Mutational analysis of a minibinder against an Amycolatopsis DUF2249 domain-containing protein

The target was a DUF2249 domain-containing protein from Amycolatopsis, or a portion of it: MVTELQLDGRARAEANARLIAFASGPLTEYLSAADRVLNATAAGAPATRLLVRALRRIQDAVLHSVDELRMLLDGGELDGAEVLDVREIPHGTRHPRIFGRYARLAPGESFVLVNNHDPKPLRREFTATHGEDFTWEYVESGPEKWRVRIGRAAVPA

The starting design was a 65-residue minibinder with three helices: MNLIEELIKGLEEFFEEEKEFLKDVEKSSPEEAKKKFKKNEKKILDFFDDTDNSVFKELKKLLKR

Modelled complex:
């Protein structure tokens, strides 16, 4: 049996790798471009407006990458949220396993289900059983791999 | 809040400010634009200096010039 500490270390290592990729890619590109604009502005170059427009395009790409990091964090991939992959489990045992995992959630907690098809029957069963007390967010929508973040609703403020 | 969430929040806040920064730079004199760019670079470096997280230390090394 893998210990809880060992699982935490692996998830943390994967999160660090994604952050390093962001830093060495989009963030570095933005800072390099900003440095070029700074140098052109200091020299009083007439093309400074064109460089600022190019920097704005790079900024949009960085913002997209930051949004992707936020979505991964919310989906639990950056904070070690449990992933329940049921693709290799017999069909008849999937729903009990999934409901069992859900039952262990505290309010506001979630896990990520990995399935080989859109789990619409499961969603209907969650609605019938829990009404509005659960959350359902597609993180990846096929065609061959489906990831759904299933959570227990937080207490409203 | 963990350090990864703090980093992402900081990046979100920085680039939200950056939308208005670039609009303002287009209206600014070259000397004011240079000053504003230096402030933004300093903000990022200061953010990384305030952390003990090893990921932040690696990011700082990658960004240092």
């Amino acid at each position: 049996m893998v210990t809880e500490l060992q699982l935490d270390g692996r998830a943390r290592a994967e999160a660090n790798a994604r952050l390093i990729a962001f830093a060495s890619g989009p963030l570095t590109e933005y800072l390099s471009a900003a440095d070029r604009v700074l140098n052109a502005t200091a020299a009083g170059a007439p093309a400074t407006r064109l460089l600022v427009r190019a920097l704005r395009r790079i900024q949009d790409a960085v913002l997209h990458s930051v949004d992707e990091l936020r979505m991964l964090l919310d989906g639990g991939e950056l904070d070690g949220a449990e992933v329940l992959d049921v693709r290799e489990i017999p069909h008849g045992t999937r729903h009990p396993r999934i409901f069992g995992r859900y039952a262990r959630l505290a309010p506001g907690e979630s896990f990520v289900l990995v399935n080989n098809h859109d789990p619409k029957p499961l969603r209907r069963e969650f609605t019938a059983t829990h009404g509005e007390d659960f959350t359902w967010e597609y993180v990846e929508s096929g065609p061959e791999k489906w990831r759904v973040r299933i959570g227990r609703a937080a207490v409203p403020a | 809040m963990n350090l990864i969430e703090e980093l992402i929040k900081g990046l979100e806040e920085f680039f939200e400010e950056e939308k208005e920064f670039l609009k303002d730079v287009e209206k600014s004199s070259p000397e004011e634009a240079k000053k504003k760019f230096k402030k933004n670079e300093k903000k990022i470096l200061d953010f990384f200096d305030d952390t003990d997280n090893s990921v932040f230390k690696e990011l700082k090394k990658l960004l240092k010039r």

The site was a largely hydrophobic helical surface. Binder helix 1 ran from target L78 and L73, past F22 and Y30, to L55 and V52, forming salt bridges with target R70 and R56. Helix 2 met target L27, V37 and L38, while helix 3 and the tail reached target L19, A23 and L31.

All structures and binding changes were computed by a model, not measured. Mutations always refer to the binder, and each step was made on the running best and compared with it.

Step 1, I4V/L22M/F37M, was predicted to improve binding and became the running best. Binder M22 kept the leucine's contacts with target L55 and R56 and added Q59. Binder M37 still lay against target V37 and L38 but exchanged L55 for T41, while binder V4 only grazed target L78. Flexible methionines may have fitted this surface better, although no mutation was tested alone.

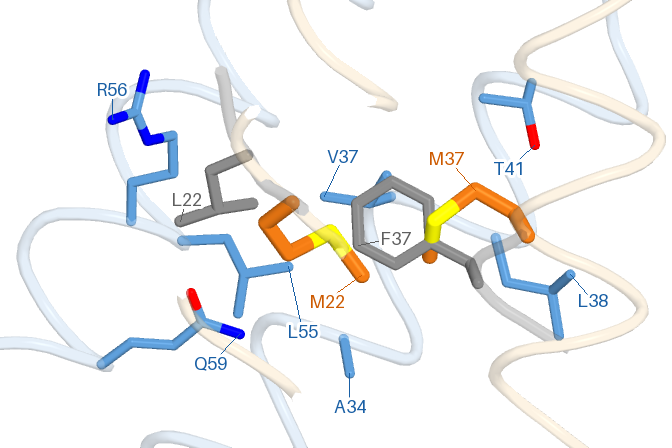
F37M and L22M near target V37, L38, T41, L55, R56 and Q59, with the old binder laid onto the new pose, old side chains gray, new ones orange and target residues blue. The close-ups each come from a single predicted structure, whose polar contacts are dashed; the text goes by what most predictions agree on, which may be fewer bonds.

In step 2, N2S/E41K outperformed the running best in silico and was carried forward. Binder position 41 touched target L38 both before and after. In the starting design its glutamate had sat near target D35, so the lysine plausibly relieved repulsion between like charges. Binder S2 brushed target R97, where the asparagine had no stable contact, and binder E5 gained a salt bridge to that arginine.

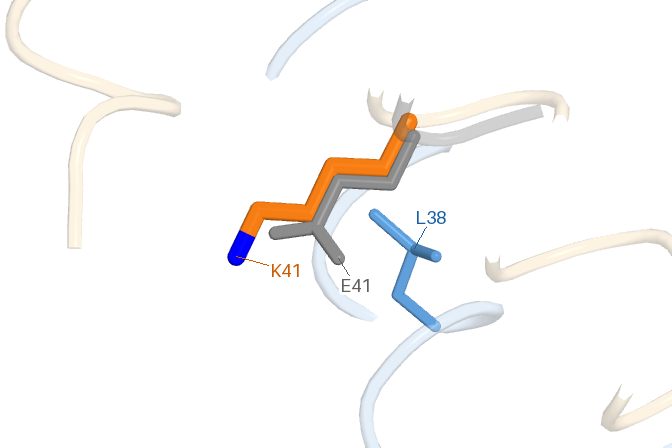
E41K beside target L38.

Step 3 introduced F14L/E18D/A33L/M37V, which was predicted to improve binding, and all four mutations were kept. The pose shifted. Binder L14 gave up the phenylalanine's contact with target Y30, while the shorter acid D18 packed against that ring and hydrogen-bonded to both it and target Q59. Binder L33 rested on target T41 and V52, where alanine had only skimmed T41, and binder V37 settled on target A34 and L38. Binder K41 now formed a salt bridge with target D35, although the bridge to target R97 was lost. Redistributing bulk along helix 2 may have seated it better.

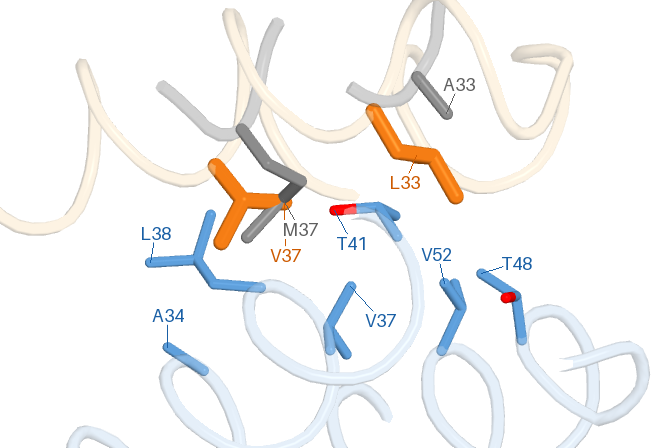
M37V and A33L with target A34, V37, L38, T41, T48 and V52.

K43M/L59F/L63A, in step 4, was predicted to impair binding greatly and was discarded. In the binder's tail, L63 had covered target A23, L27 and L31, whereas alanine scarcely reached L31. Binder F59 left target L19 for that same patch, and position 43 stayed out of contact. The ring apparently could not replace the two leucines.

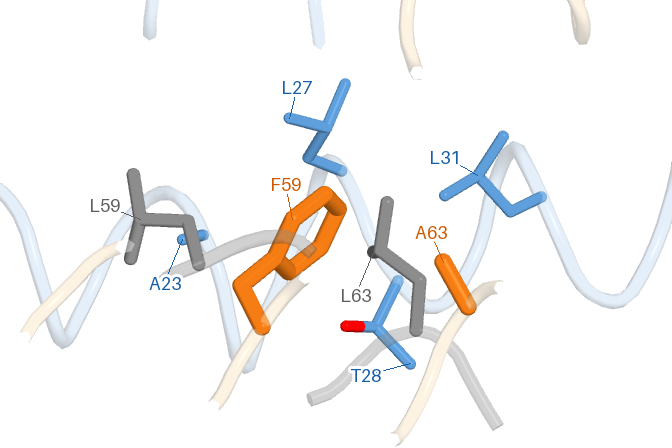
L59F and L63A near target A23, L27, T28 and L31, with the old binder laid onto the new pose.

Step 5, E16K/L59F, underperformed in silico and was not kept. Binder F59 retained target A23 but again lost L19, and K16 made only a glancing new contact with target L63. A new salt bridge from binder K19 to target D60 seemingly did not offset this or the reduced packing on target Y30.

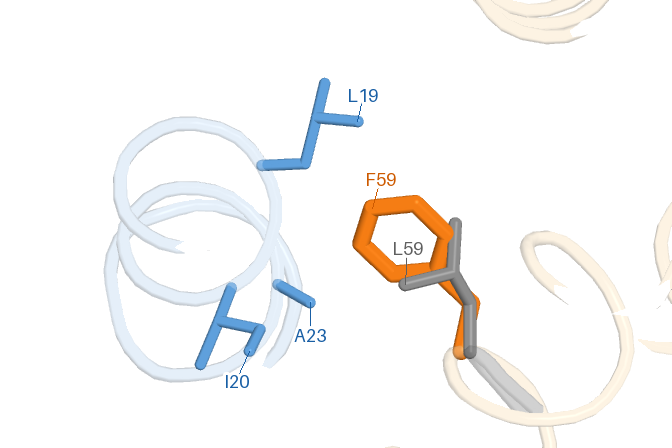
L59F with target L19, I20 and A23.

With L7Y/L11D/V55T in step 6, binding was predicted to be severely impaired, and the running best stood. The variant could not be placed reliably on the target. Binder L7 had rested on target L19, and L11 on target F22 and V66, while binder V55 had no steady partner. Burying a carboxylate among nonpolar groups is costly, making L11D a likely contributor.

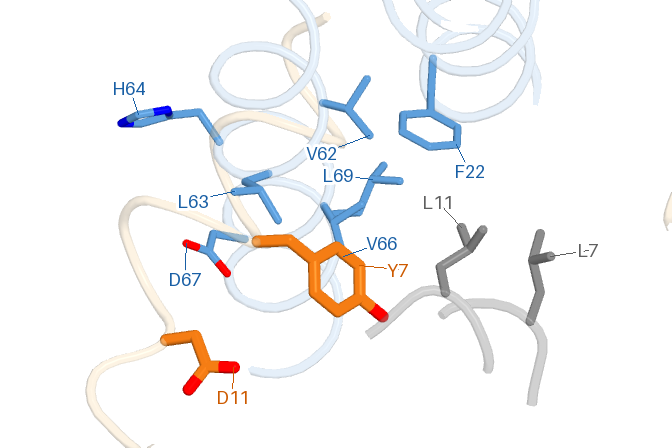
L11D and L7Y near target F22, V62, V66 and L69, with the variant laid onto the earlier pose.

Step 7, I8Y/D18P/N40D/L63E, underperformed by a wide margin in silico and was dropped. No dependable pose emerged. Binder I8 had fitted against target L69, R70 and L73, where tyrosine may have been too bulky. Proline removed the side chain that bonded to target Y30 and Q59 and could distort helix 1, while glutamate put a charge in the tail's hydrophobic contact. Binder N40 had only brushed target Y30.

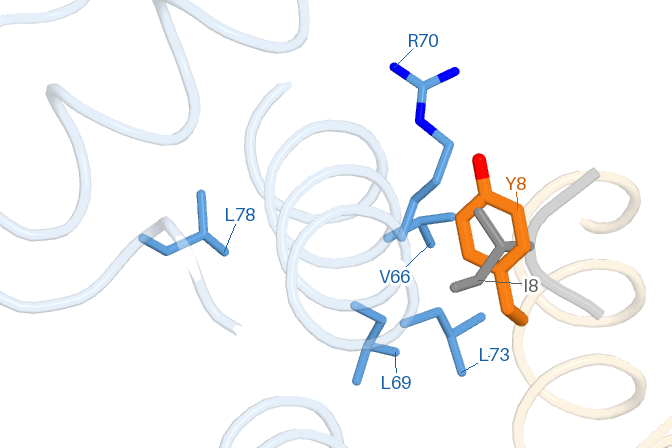
I8Y with target V66, L69, R70, L73 and L78.

In step 8, F21Y/M22A/E26L/K41R was predicted to impair binding strongly and was rejected. The binder moved, and its positions 22, 26 and 41 all lost steady contact. This removed the methionine's packing on target Y30, L55, R56 and Q59, along with the salt bridges to target R56 and D35. Binder position 21 remained marginal. Since arginine preserved the charge at 41, that lost bridge may have followed from the displacement.

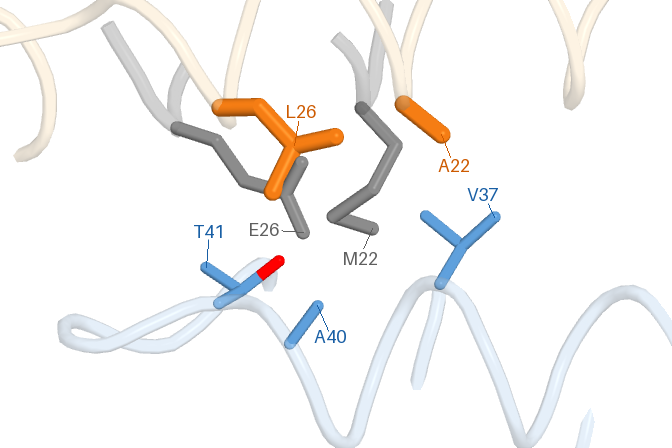
M22A and E26L near target V37, A40 and T41, with the old binder laid onto the new pose.

Step 9 tested L11V/K19P/K38Y/R65Q, which greatly underperformed in silico and was set aside. Its placement was uncertain. Valine may have been too short to span target F22 and V66, and a proline replacing binder K19, which had leaned on target L63, probably disturbed helix 1. Binder K38 and R65 had made little or no contact.

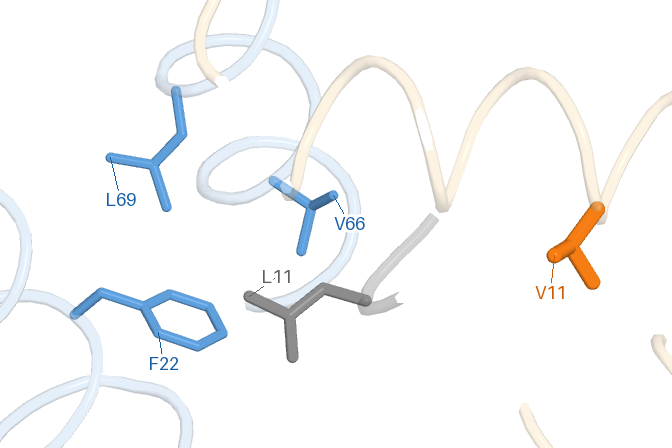
L11V near target F22, V66 and L69, with the variant laid onto the earlier pose.

For E12D/V37I/K41Y, step 10, the prediction was sharply impaired binding, leaving the running best unchanged. Without a trustworthy pose, only the old contacts offered clues. Tyrosine could not reproduce the salt bridge to target D35, aspartate may have fallen short of target R70, and isoleucine added bulk beside target A34 and L38.

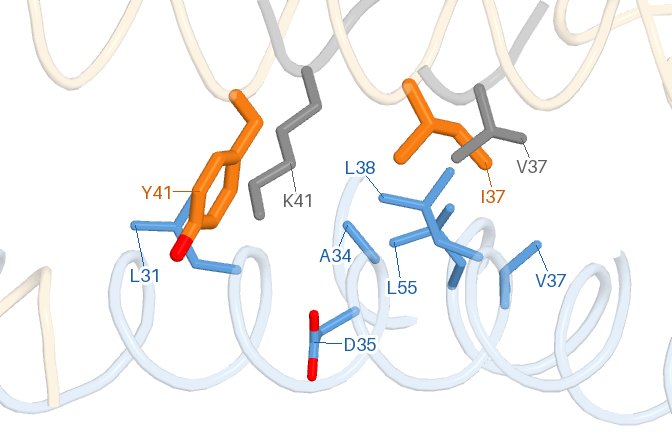
V37I and K41Y with target L31, A34, D35, V37, L38 and L55.

Step 11, F15I/S54T/E58I, underperformed heavily in silico and was not retained. The ring of binder F15 had lain against target L27, Y30 and V62; isoleucine kept V62 but otherwise touched target Q59 and L63. Binder T54 lost the serine's hydrogen bond to target E4. New packing of binder I58 on target I20 apparently did not compensate.

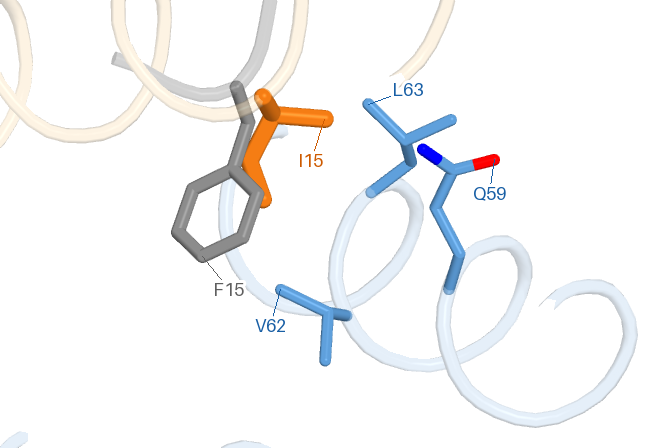
F15I near target Q59, V62 and L63, with the old binder laid onto the new pose.

F15L/L45V followed in step 12, was predicted to impair binding greatly, and was discarded. Binder L15 likewise lost target L27 and Y30, lying instead on target V62 and L63. Binder position 45 gave up only a faint contact with target L31, so loss of the aromatic ring was the likelier cause.

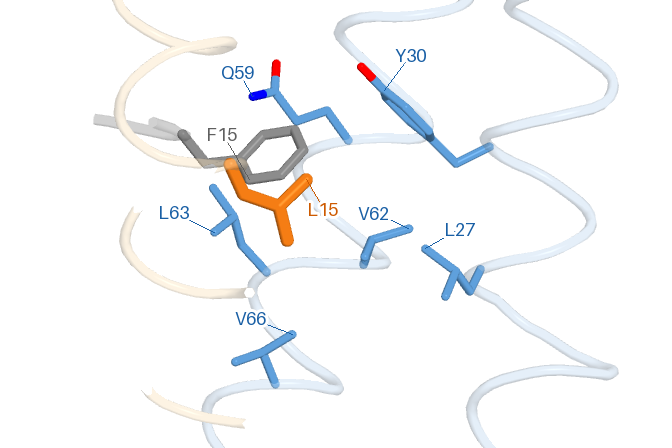
F15L with target L27, Y30, Q59, V62, L63 and V66.

In step 13, L11M/F15W/V37Y/L63I far underperformed the running best in silico and was dropped. Binder M11 and I63 kept their predecessors' partners. Binder W15 reached target Y30 but not L27, and binder Y37 also moved onto Y30, which lost its hydrogen bond to binder D18. The larger rings may have crowded this tyrosine, suggesting that aromatic character alone was insufficient at binder position 15.

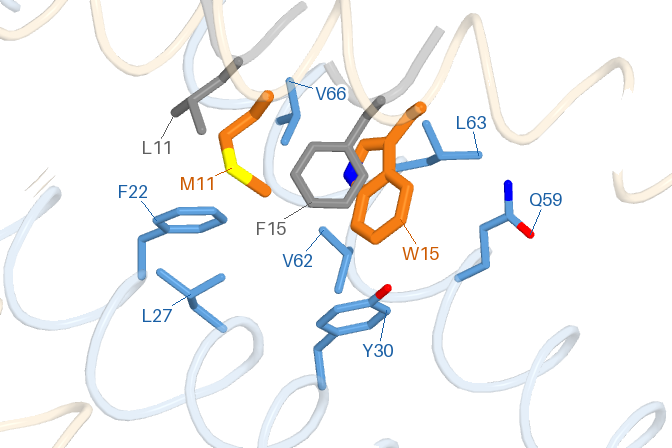
F15W and L11M with target F22, L27, Y30, V62 and V66.

Step 14, I8T/E12P/V55I/L59F, was predicted to impair binding severely and was rejected. Binder T8 lost target L73, while binder P12 lost the salt bridge to target R70 and probably strained the helix. Binder I55 gained target N16, but F59 once more missed target L19.

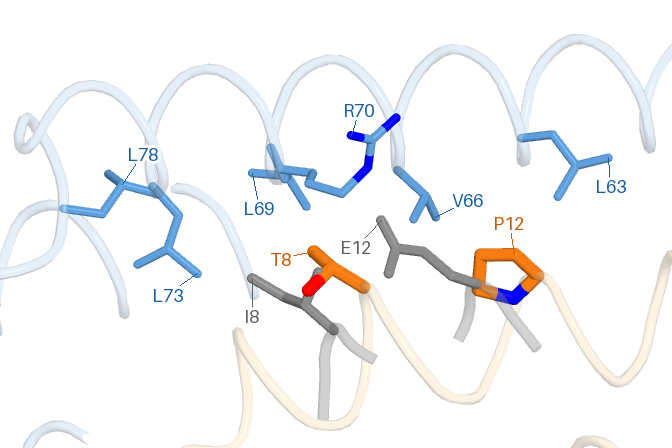
I8T and E12P with target V66, L69, R70 and L73.

The step 15 variant, L3I/E5D/F48Y/K64R, underperformed greatly in silico and was not kept. Binder I3 lost target E4, D5 gained a salt bridge to target R70, Y48 stayed on target L27, and position 64 remained out of contact. Binder E12 and M22 also lost some packing, but these modest changes did not clearly explain so large a decline.

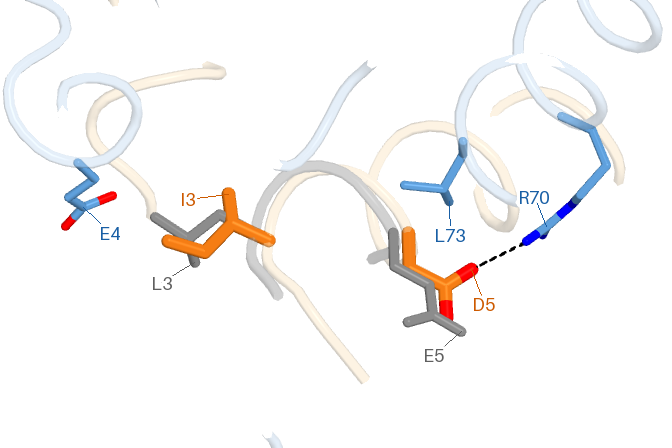
E5D and L3I near target E4, R70 and L73, with the old binder laid onto the new pose.

Step 16, V4I/L33A/V37I/K41Q, was predicted to impair binding, so the running best stood. Binder A33 lost target T41 and V52, and Q41 traded the salt bridge for hydrogen bonds to target D35 and the L31 backbone. These losses seemingly outweighed the added packing of binder I37 on target V37 and L55. Binder I4 had the same partners as valine.

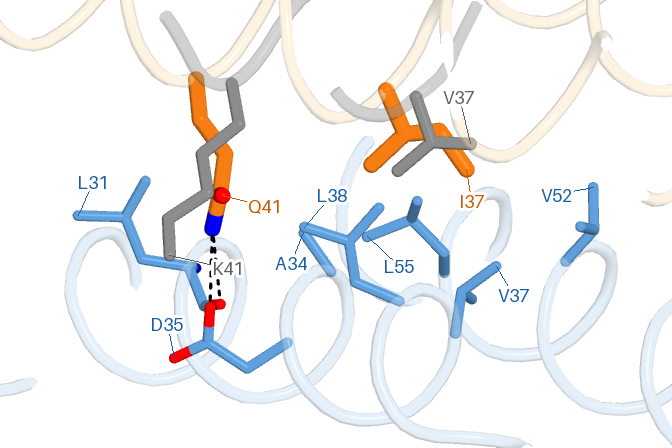
V37I and K41Q with target L31, A34, D35, V37, L38 and L55.

In step 17, P30H/L33V/S54K/L63Y underperformed in silico and was set aside. Binder H30 gained packing on target A45 and a hydrogen bond to target T48. However, binder V33 exchanged target T41 and V52 for T48, K54 lost the hydrogen bond to target E4, and Y63 traded target A23 and L27 for T28. The new contacts appeared to be worth less than those they replaced.

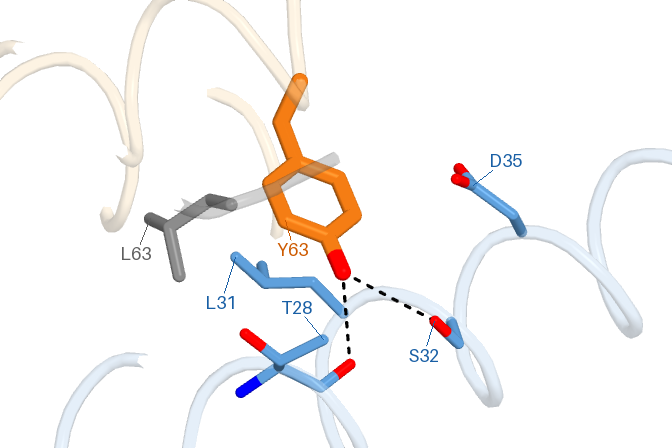
L63Y near target T28, L31, S32 and D35, with the old binder laid onto the new pose.

The best design overall came from step 3 and carried N2S/I4V/F14L/E18D/L22M/A33L/F37V/E41K. It far outperformed the starting design in silico, and its interface was predicted with confidence.

Its sequence was: MSLVEELIKGLEELFEEDKEFMKDVEKSSPEELKKKVKKNKKKILDFFDDTDNSVFKELKKLLKR

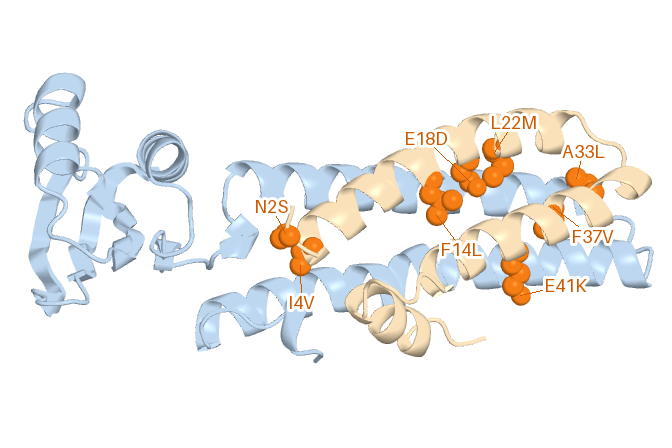
The final complex, with the target pale blue, the binder pale orange and side chains that differ from the start as orange spheres.

For this target, the predictions favored a hydrophobic stripe on binder helix 1: I8 against target L69 and L73, L11 against target F22 and V66, F15 against target L27, Y30 and V62, and M22 against target Y30 and L55. They also favored complementary polar groups, with binder E12, E26 and K41 paired to target R70, R56 and D35, respectively, binder D18 bonded to target Y30 and Q59, and binder S54 to target E4. Aliphatic side chains completed the interface, with leucines at binder positions 33, 59 and 63 and a compact valine at 37. Because mutations were always combined, these individual preferences remained inferences. The predictions disfavored variants that put proline in helix 1, charged the hydrophobic contacts, replaced binder F15, placed phenylalanine at 59, shortened the side chain at 33 or gave up those salt bridges.